# Fitting a minibinder to a sigma factor's mixed surface

How does a small helical protein cover a patch of leucines and aromatic rings while also suiting the charged side chains around it? Nonpolar groups favor burial, but charges give up water at a cost unless they find a partner. That is the problem at this site on the ECF subfamily RNA polymerase sigma-24 subunit from Paenibacillus.

Target sequence: MNAEQEWVTRLRGGDREALRSLMDAYGHDVMRMAALLLGDRHGAEDISQEVFWTVFRRIHQKSENGSLRAWIMKITVNLCRAQMRKASWKRLFFTEQPWRNEISSIGTTEAVALRLTLGECIQKLSYPDREIIVLHYFQDWAIADISAVLGQPEGTVKSRLSRARSKLERILKESGWEHE

Starting binder, 74 residues: MSRFERDLARFLERNPNFRIVYDRVARGAEDDPELARAFRRALRRSRREFRRNPRRGLEKLQVRVLRLALRYDG

Predicted starting complex, target first:
Amino acid sequence: MNAEQEWVTRLRGGDREALRSLMDAYGHDVMRMAALLLGDRHGAEDISQEVFWTVFRRIHQKSENGSLRAWIMKITVNLCRAQMRKASWKRLFFTEQPWRNEISSIGTTEAVALRLTLGECIQKLSYPDREIIVLHYFQDWAIADISAVLGQPEGTVKSRLSRARSKLERILKESGWEHE
Amino acid sequence: MSRFERDLARFLERNPNFRIVYDRVARGAEDDPELARAFRRALRRSRREFRRNPRRGLEKLQVRVLRLALRYDG
Repeated sequence: MNAEQEWVTRLRGGDREALRSLMDAYGHDVMRMAALLLGDRHGAEDISQEVFWTVFRRIHQKSENGSLRAWIMKITVNLCRAQMRKASWKRLFFTEQPWRNEISSIGTTEAVALRLTLGECIQKLSYPDREIIVLHYFQDWAIADISAVLGQPEGTVKSRLSRARSKLERILKESGWEHE
Repeated sequence: MSRFERDLARFLERNPNFRIVYDRVARGAEDDPELARAFRRALRRSRREFRRNPRRGLEKLQVRVLRLALRYDG
């Protein structure tokens, strides 16, 4: 019996210590994925808490042969997608903070290192483009799995991926990583 | 085994998001000589930068490898 099977059995029995073990095992992966998708560490922390609470509440609905890890990541994607819809809606009704527009300056001695980190380059994508890049390249999901999770035909997923690739390539070129 | 190769291996172990992308490119290079040449070039360039600045060398490798994955994704 592997650890995932034991955790599923205990979670179905309401065992909160199994939930803690699950959070220890997958919490960093959930946090990293959410942070890449949301670009907001506090938002990613909120998503992580909701993911594991959702797992605890819905473990009885996990019935397929898929791994517990894959199911947790699917929940993570769905919650991030929902959060981004809410954030976009809230942004329409709230003025953006003017102080945010300062590029996170590291100081004059470090001003020459203005190139974006890889995470910042990913954040320059619109959320739909960012979502497809993260799922395919950073989670290694096949087109069929992305299609199933997002509820879109595979042809649509392929088209989105093609456009997102082109946009990310341009962002990477413009970010200063290749000026040498 | 060089220091770059050992530090790269450790970096891949500690950075699973990048490791997924790196392994994808490495597998593709087995079947595509053009990708194989580009991948070797990326490693050489990053190794030179690594000697002067190890963090920058590995950061540049991440970007270079991601760009290869994007370009050669079939």

All structures and outcomes here are computed predictions, and real binding may differ.

The binder meets the target mainly through its helices 2 and 4. Each mutant makes one change to the incumbent, the best design so far, and is compared with it.

## 1. E59Q

What happens when E59Q removes a negative charge from binder helix 4? Predicted affinity holds about level, and the starting design stays. Glutamate and glutamine both rest against target W177, which suggests that this contact depends on their similar shape more than on charge.

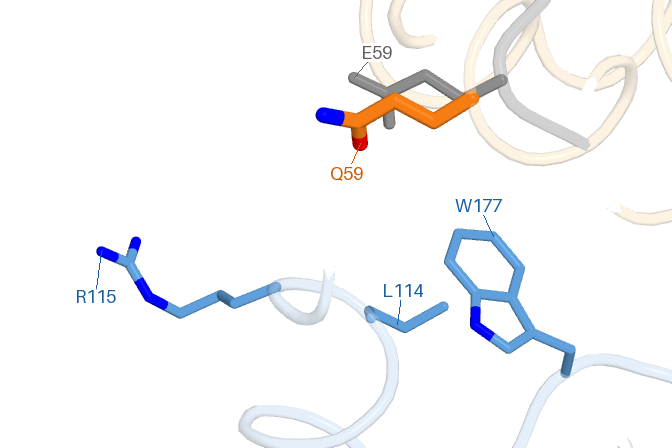
E59Q, with the old side chain in gray, the new one in orange, and target L114, R115 and W177 in blue. Here and below, any dashes link polar atoms that lie close in one sampled model; the description keeps to bonds found in a majority of the models.

## 2. E49Y

How does an aromatic ring in helix 3, E49Y, fare? The mutant ranks about the same and is set aside. The glutamate only grazes target E180, whereas tyrosine lies against it. Neither the fuller contact nor the removal of a like charge brings a clear benefit.

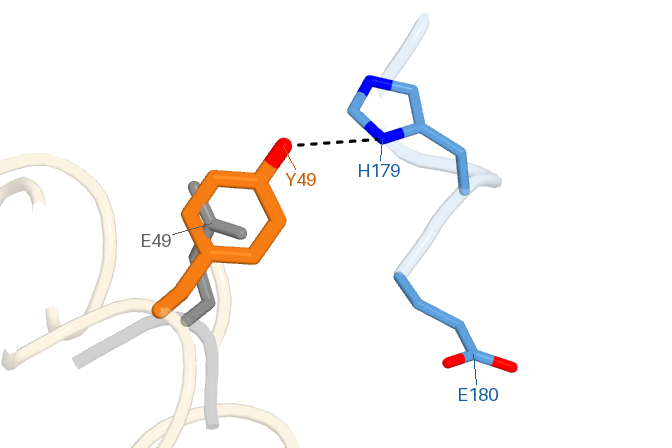
E49Y beside target H179 and E180.

## 3. R71N

What does a shorter, neutral side chain in helix 4, R71N, do? It leaves the ranking much as it was, so R71 stays. Arginine has no steady partner on the target, and asparagine just brushes target E169. Nearby contacts rearrange to no net effect: binder R64 gains a salt bridge to target E180, for example, while binder K60 leaves target W177.

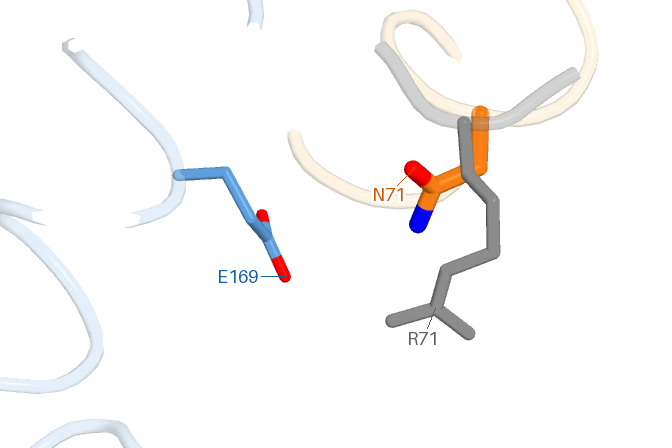
R71N with target E169.

## 4. G57A

Does adding a methyl group to helix 4, G57A, matter? Predicted affinity rises, and this mutant becomes the incumbent. Neither residue makes steady contact with the target, although binder N17 now reaches target F138. Alanine favors a helix more than flexible glycine does, so it may steady helix 4, but the contacts alone do not establish the cause.

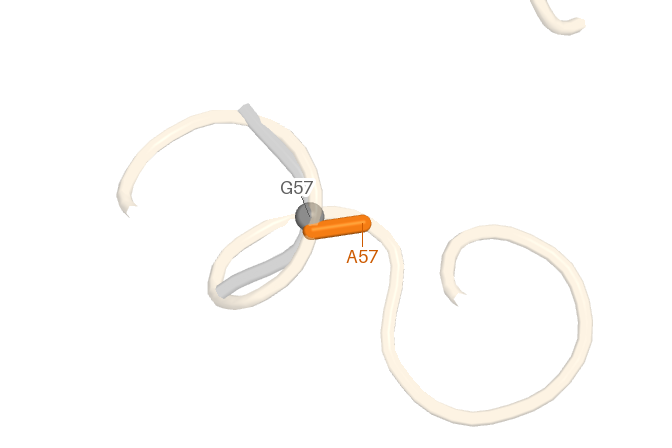
G57A, with no target residue near enough to draw.

## 5. L70I

What follows when L70I moves a side chain's branch closer to the backbone of helix 4? There is no clear predicted gain or loss, and leucine stays. It lies against target Y137, R165 and L168, of which isoleucine gives up Y137. Binder L66 meanwhile picks up target L168, perhaps compensating.

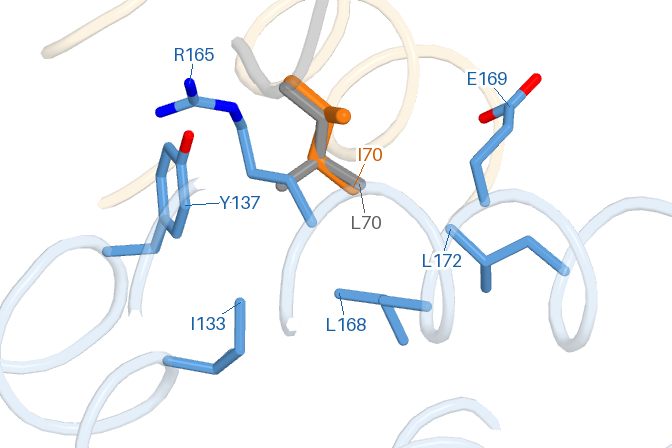
L70I among target I133, Y137, R165, L168, E169 and L172.

## 6. R67M

How does R67M, which puts a long uncharged side chain in helix 4, compare? It ranks worse and is dropped. Arginine lies along target E169 and L172 and forms salt bridges with E169 and E178. Methionine touches target E169, L172 and K173 but cannot pair with the acids, and the binder shifts on the target. Nonpolar contact seems a poor substitute for the charge.

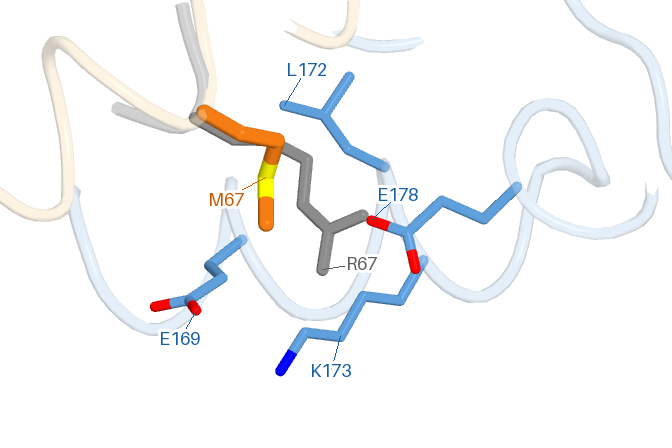
R67M with target E169, L172, K173 and E178.

## 7. Q62V

What comes of Q62V, a small branched hydrophobe in helix 4? The result is a large predicted loss, so Q62 is kept. Both residues merely skim target L118, which does little to explain the drop. Across the interface, binder R24 loses its hydrogen bond to the backbone of target H136. Valine is less suited to helices than glutamine and may disturb how the binder's helices sit.

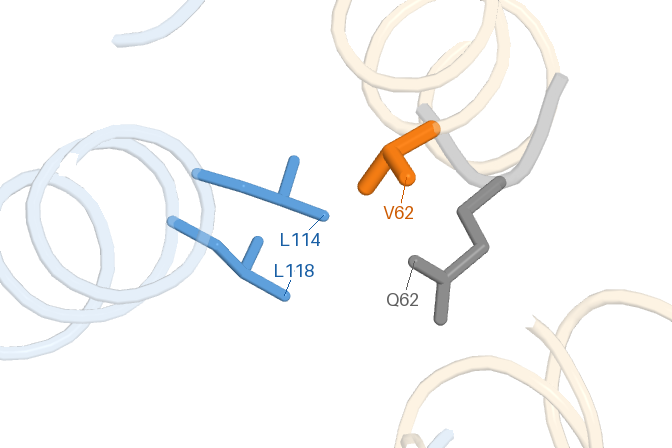
Q62V near target L114 and L118.

## 8. D73M

What if D73M replaces the acid in the loop after helix 4 with a nonpolar chain? Predicted affinity falls, and the incumbent stands. Aspartate hydrogen-bonds to target H136 and Y137, rests against Y137 and forms a salt bridge with R165. Methionine offers only a hydrogen bond from its backbone to target H136. The loss probably reflects the missing carboxylate, which serves several polar partners at once.

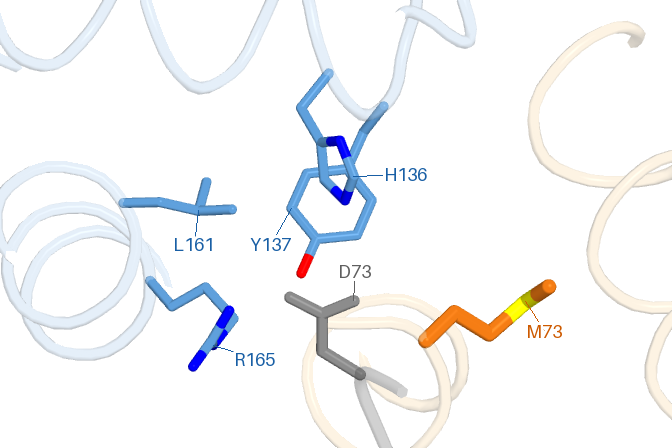
D73M with target H136, Y137, L161 and R165.

## 9. R67S

Where does R67S, a small polar residue in helix 4, leave the design? It ranks worse, and arginine remains. Serine scarcely reaches target E169, L172 and E178, so the salt bridges and the close contact with L172 disappear. Polarity without length or positive charge appears insufficient.

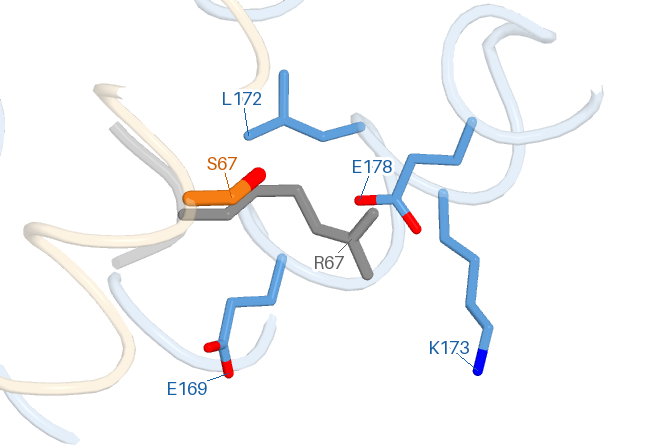
R67S alongside target E169, L172, K173 and E178.

## 10. R67A

And what of R67A, which leaves a methyl group at this position? Predicted affinity falls steeply, and the change is discarded. Of arginine's contacts, only a faint touch on target L172 survives. The binder shifts, its R24 loses the hydrogen bond to the backbone of target H136, and its E59 leaves target W177. Taken together, methionine, serine and alanine suggest that position 67 needs both reach and charge.

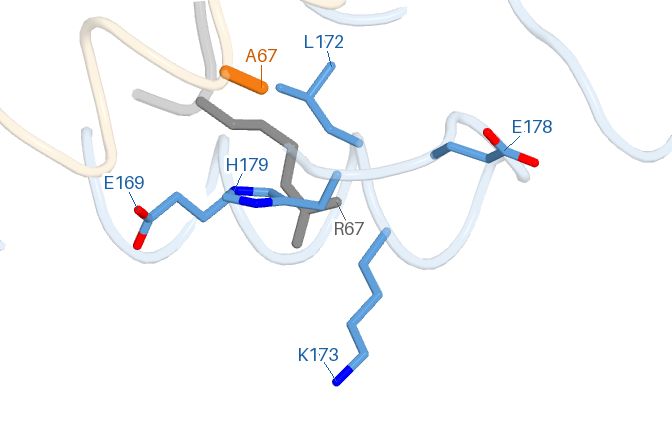
R67A with target E169, L172, K173, E178 and H179.

## 11. L66M

What does L66M, an unbranched hydrophobe in helix 4, bring? It gives a predicted gain and joins G57A in the incumbent. Leucine contacts target L118, F138 and L172; methionine keeps these and extends to Y137 and L168. Its longer, flexible chain probably fits this nonpolar patch more fully. The gain comes even though binder R67 loses its salt bridge to target E178.

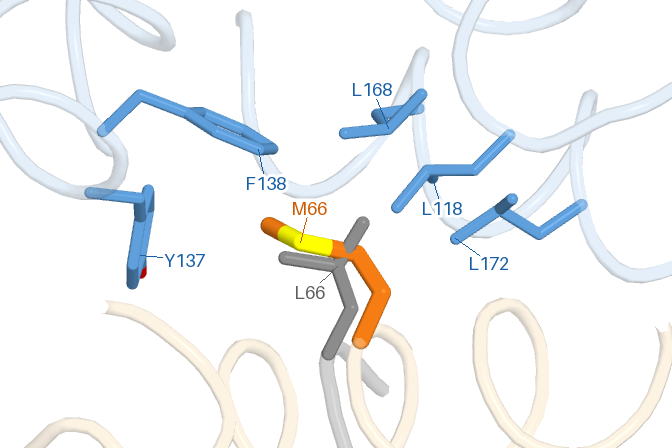
L66M among target L118, Y137, F138, L168 and L172.

## 12. V63Y

How does the design respond to a large ring in helix 4, V63Y? It shows a predicted loss, so valine stays. Valine sits against target L172 and W177, and tyrosine adds S175. However, binder M66 loses contact with target L168, binder R56 with target W177, and binder R24 no longer rests against target H136. The ring's bulk may cost its neighbors their fit.

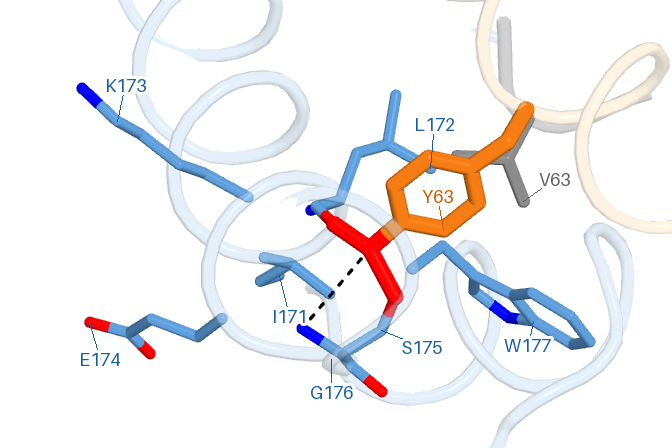
V63Y beside the target stretch from I171 to W177.

## 13. K60R

Does exchanging one positive residue for another in helix 4, K60R, move the ranking? Hardly at all, and lysine is retained. In the incumbent it touches target W177, while arginine also meets target E180 and forms a salt bridge with it. That acid ends the target chain, where mobility and water may make an ion pair worth little.

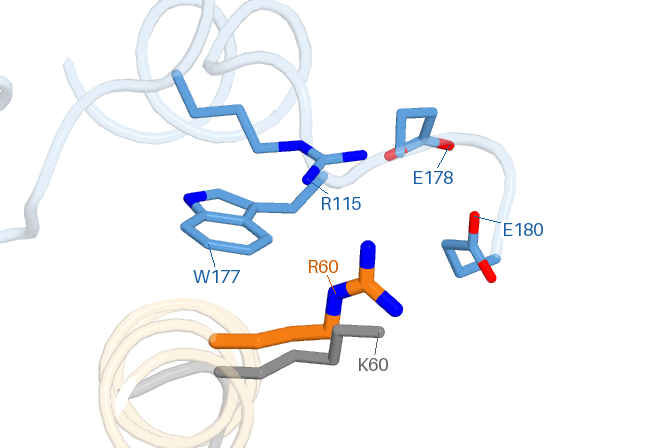
K60R with target R115, W177, E178 and E180.

## 14. L70I

How does L70I behave now that binder M66 sits one helical turn away? Predicted affinity is again about unchanged, and leucine stays. This time both isomers contact target Y137, R165, L168 and E169, so either shape seems to fit. Binder R67 regains its salt bridge to target E178 with no evident benefit.

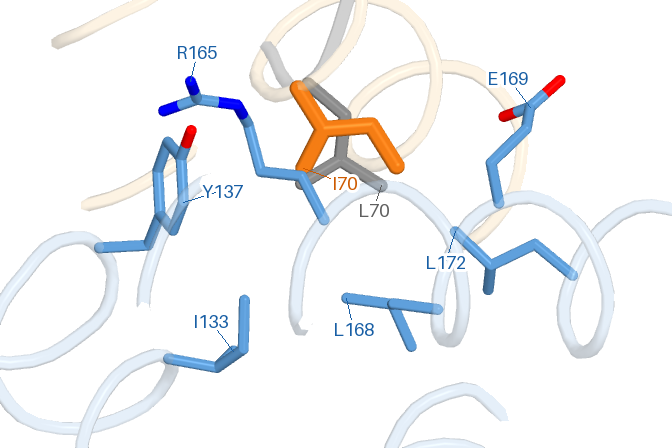
L70I surrounded by target I133, Y137, R165, L168, E169 and L172.

## 15. E59Q

What does E59Q do with G57A and L66M in place? The mutant ranks level with the incumbent and is not carried forward. Acid and amide both lean on target W177, as before, supporting the inference that the charge here is dispensable.

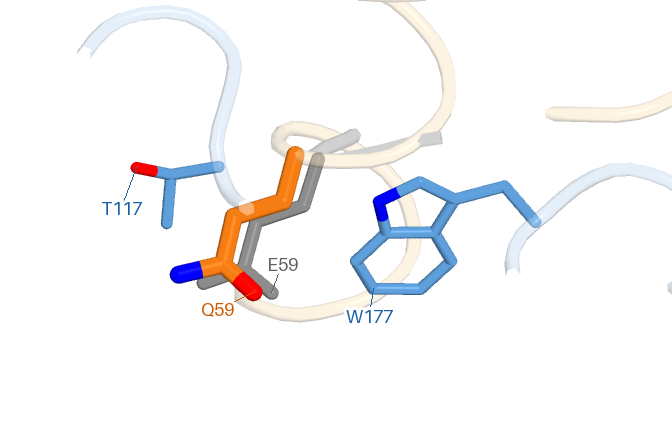
E59Q near target T117 and W177.

## 16. D7E

What is the effect of lengthening an acid in helix 1, D7E? The ranking barely moves, so D7 remains. Neither side chain has a lasting contact with the target. Binder K60 gains a salt bridge to target E180, another pairing with that residue that seems to count for little.

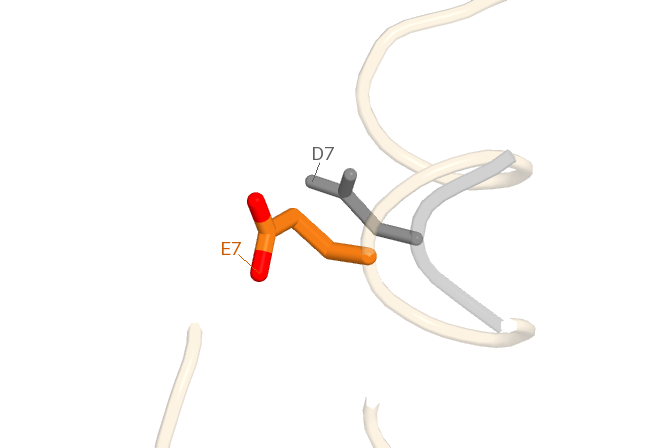
D7E, with no target residue within drawing range.

## 17. R45K

How does R45K, a shorter positive side chain in helix 3, turn out? Predicted affinity stays about the same, and the incumbent is kept. Arginine rests against target E180 and hydrogen-bonds to its backbone, whereas lysine has no steady target contact. Losing a hold on E180 appears to matter as little as gaining one.

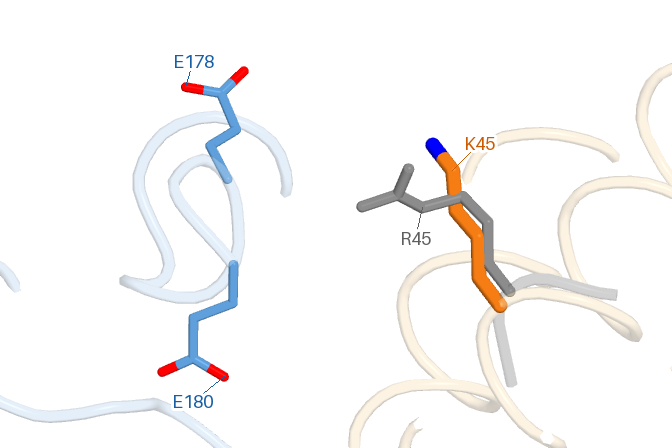
R45K with target E178 and E180.

## 18. E49K

What happens when E49K reverses a charge in helix 3? The mutant ranks about even and is not adopted. The incumbent's glutamate has no steady target contact, and lysine only brushes target E180. With glutamate, tyrosine and lysine all faring alike, position 49 looks peripheral.

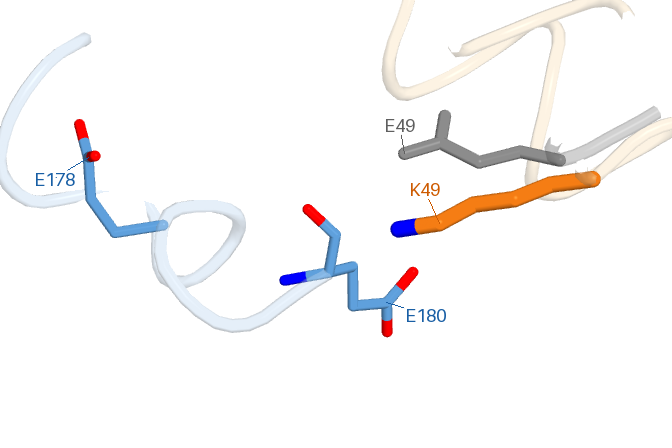
E49K near target E178 and E180.

## The resulting design

The best design overall carries G57A and L66M. It ranks far better than the start, and its interface is predicted with confidence.

Final sequence: MSRFERDLARFLERNPNFRIVYDRVARGAEDDPELARAFRRALRRSRREFRRNPRRALEKLQVRVMRLALRYDG

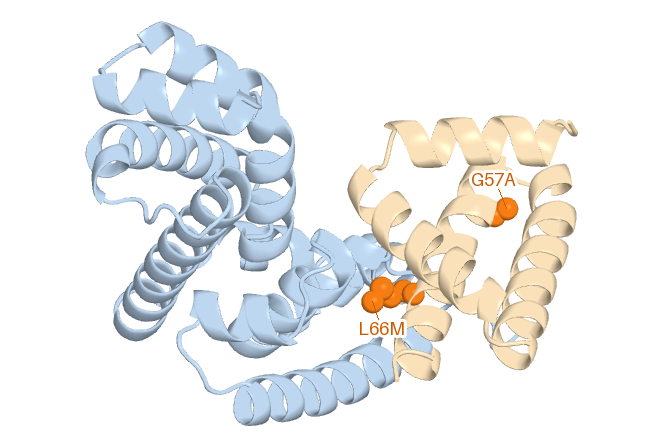
The final complex, with the target in pale blue, the binder in pale orange, and the G57A and L66M side chains as orange spheres.

So what does this target want from a binder? The predictions favor a nonpolar face on helix 4 with side chains sized to their places. Methionine at 66 spans target L118, Y137, F138, L168 and L172, compact valine at 63 meets target L172 and W177, and either leucine or isoleucine serves at 70. Helix-friendly residues also appear to help, with alanine preferred to glycine at 57 and glutamine strongly preferred to valine at 62.

Around that face, the predictions favor matched charges: a long, positive arginine at 67 for target E169, and aspartate at 73 for target H136, Y137 and R165. On helix 2, binder N17, I20 and V21 cover target F138, while binder R24 engages target H136, Y137 and D140, although no mutant tests these positions directly.

The changes to avoid, by these predictions, are shortening or neutralizing R67, making D73 nonpolar, and placing a bulky ring at 63 or valine at 62. Extra contacts with the target's terminal E180 bring no clear predicted gain.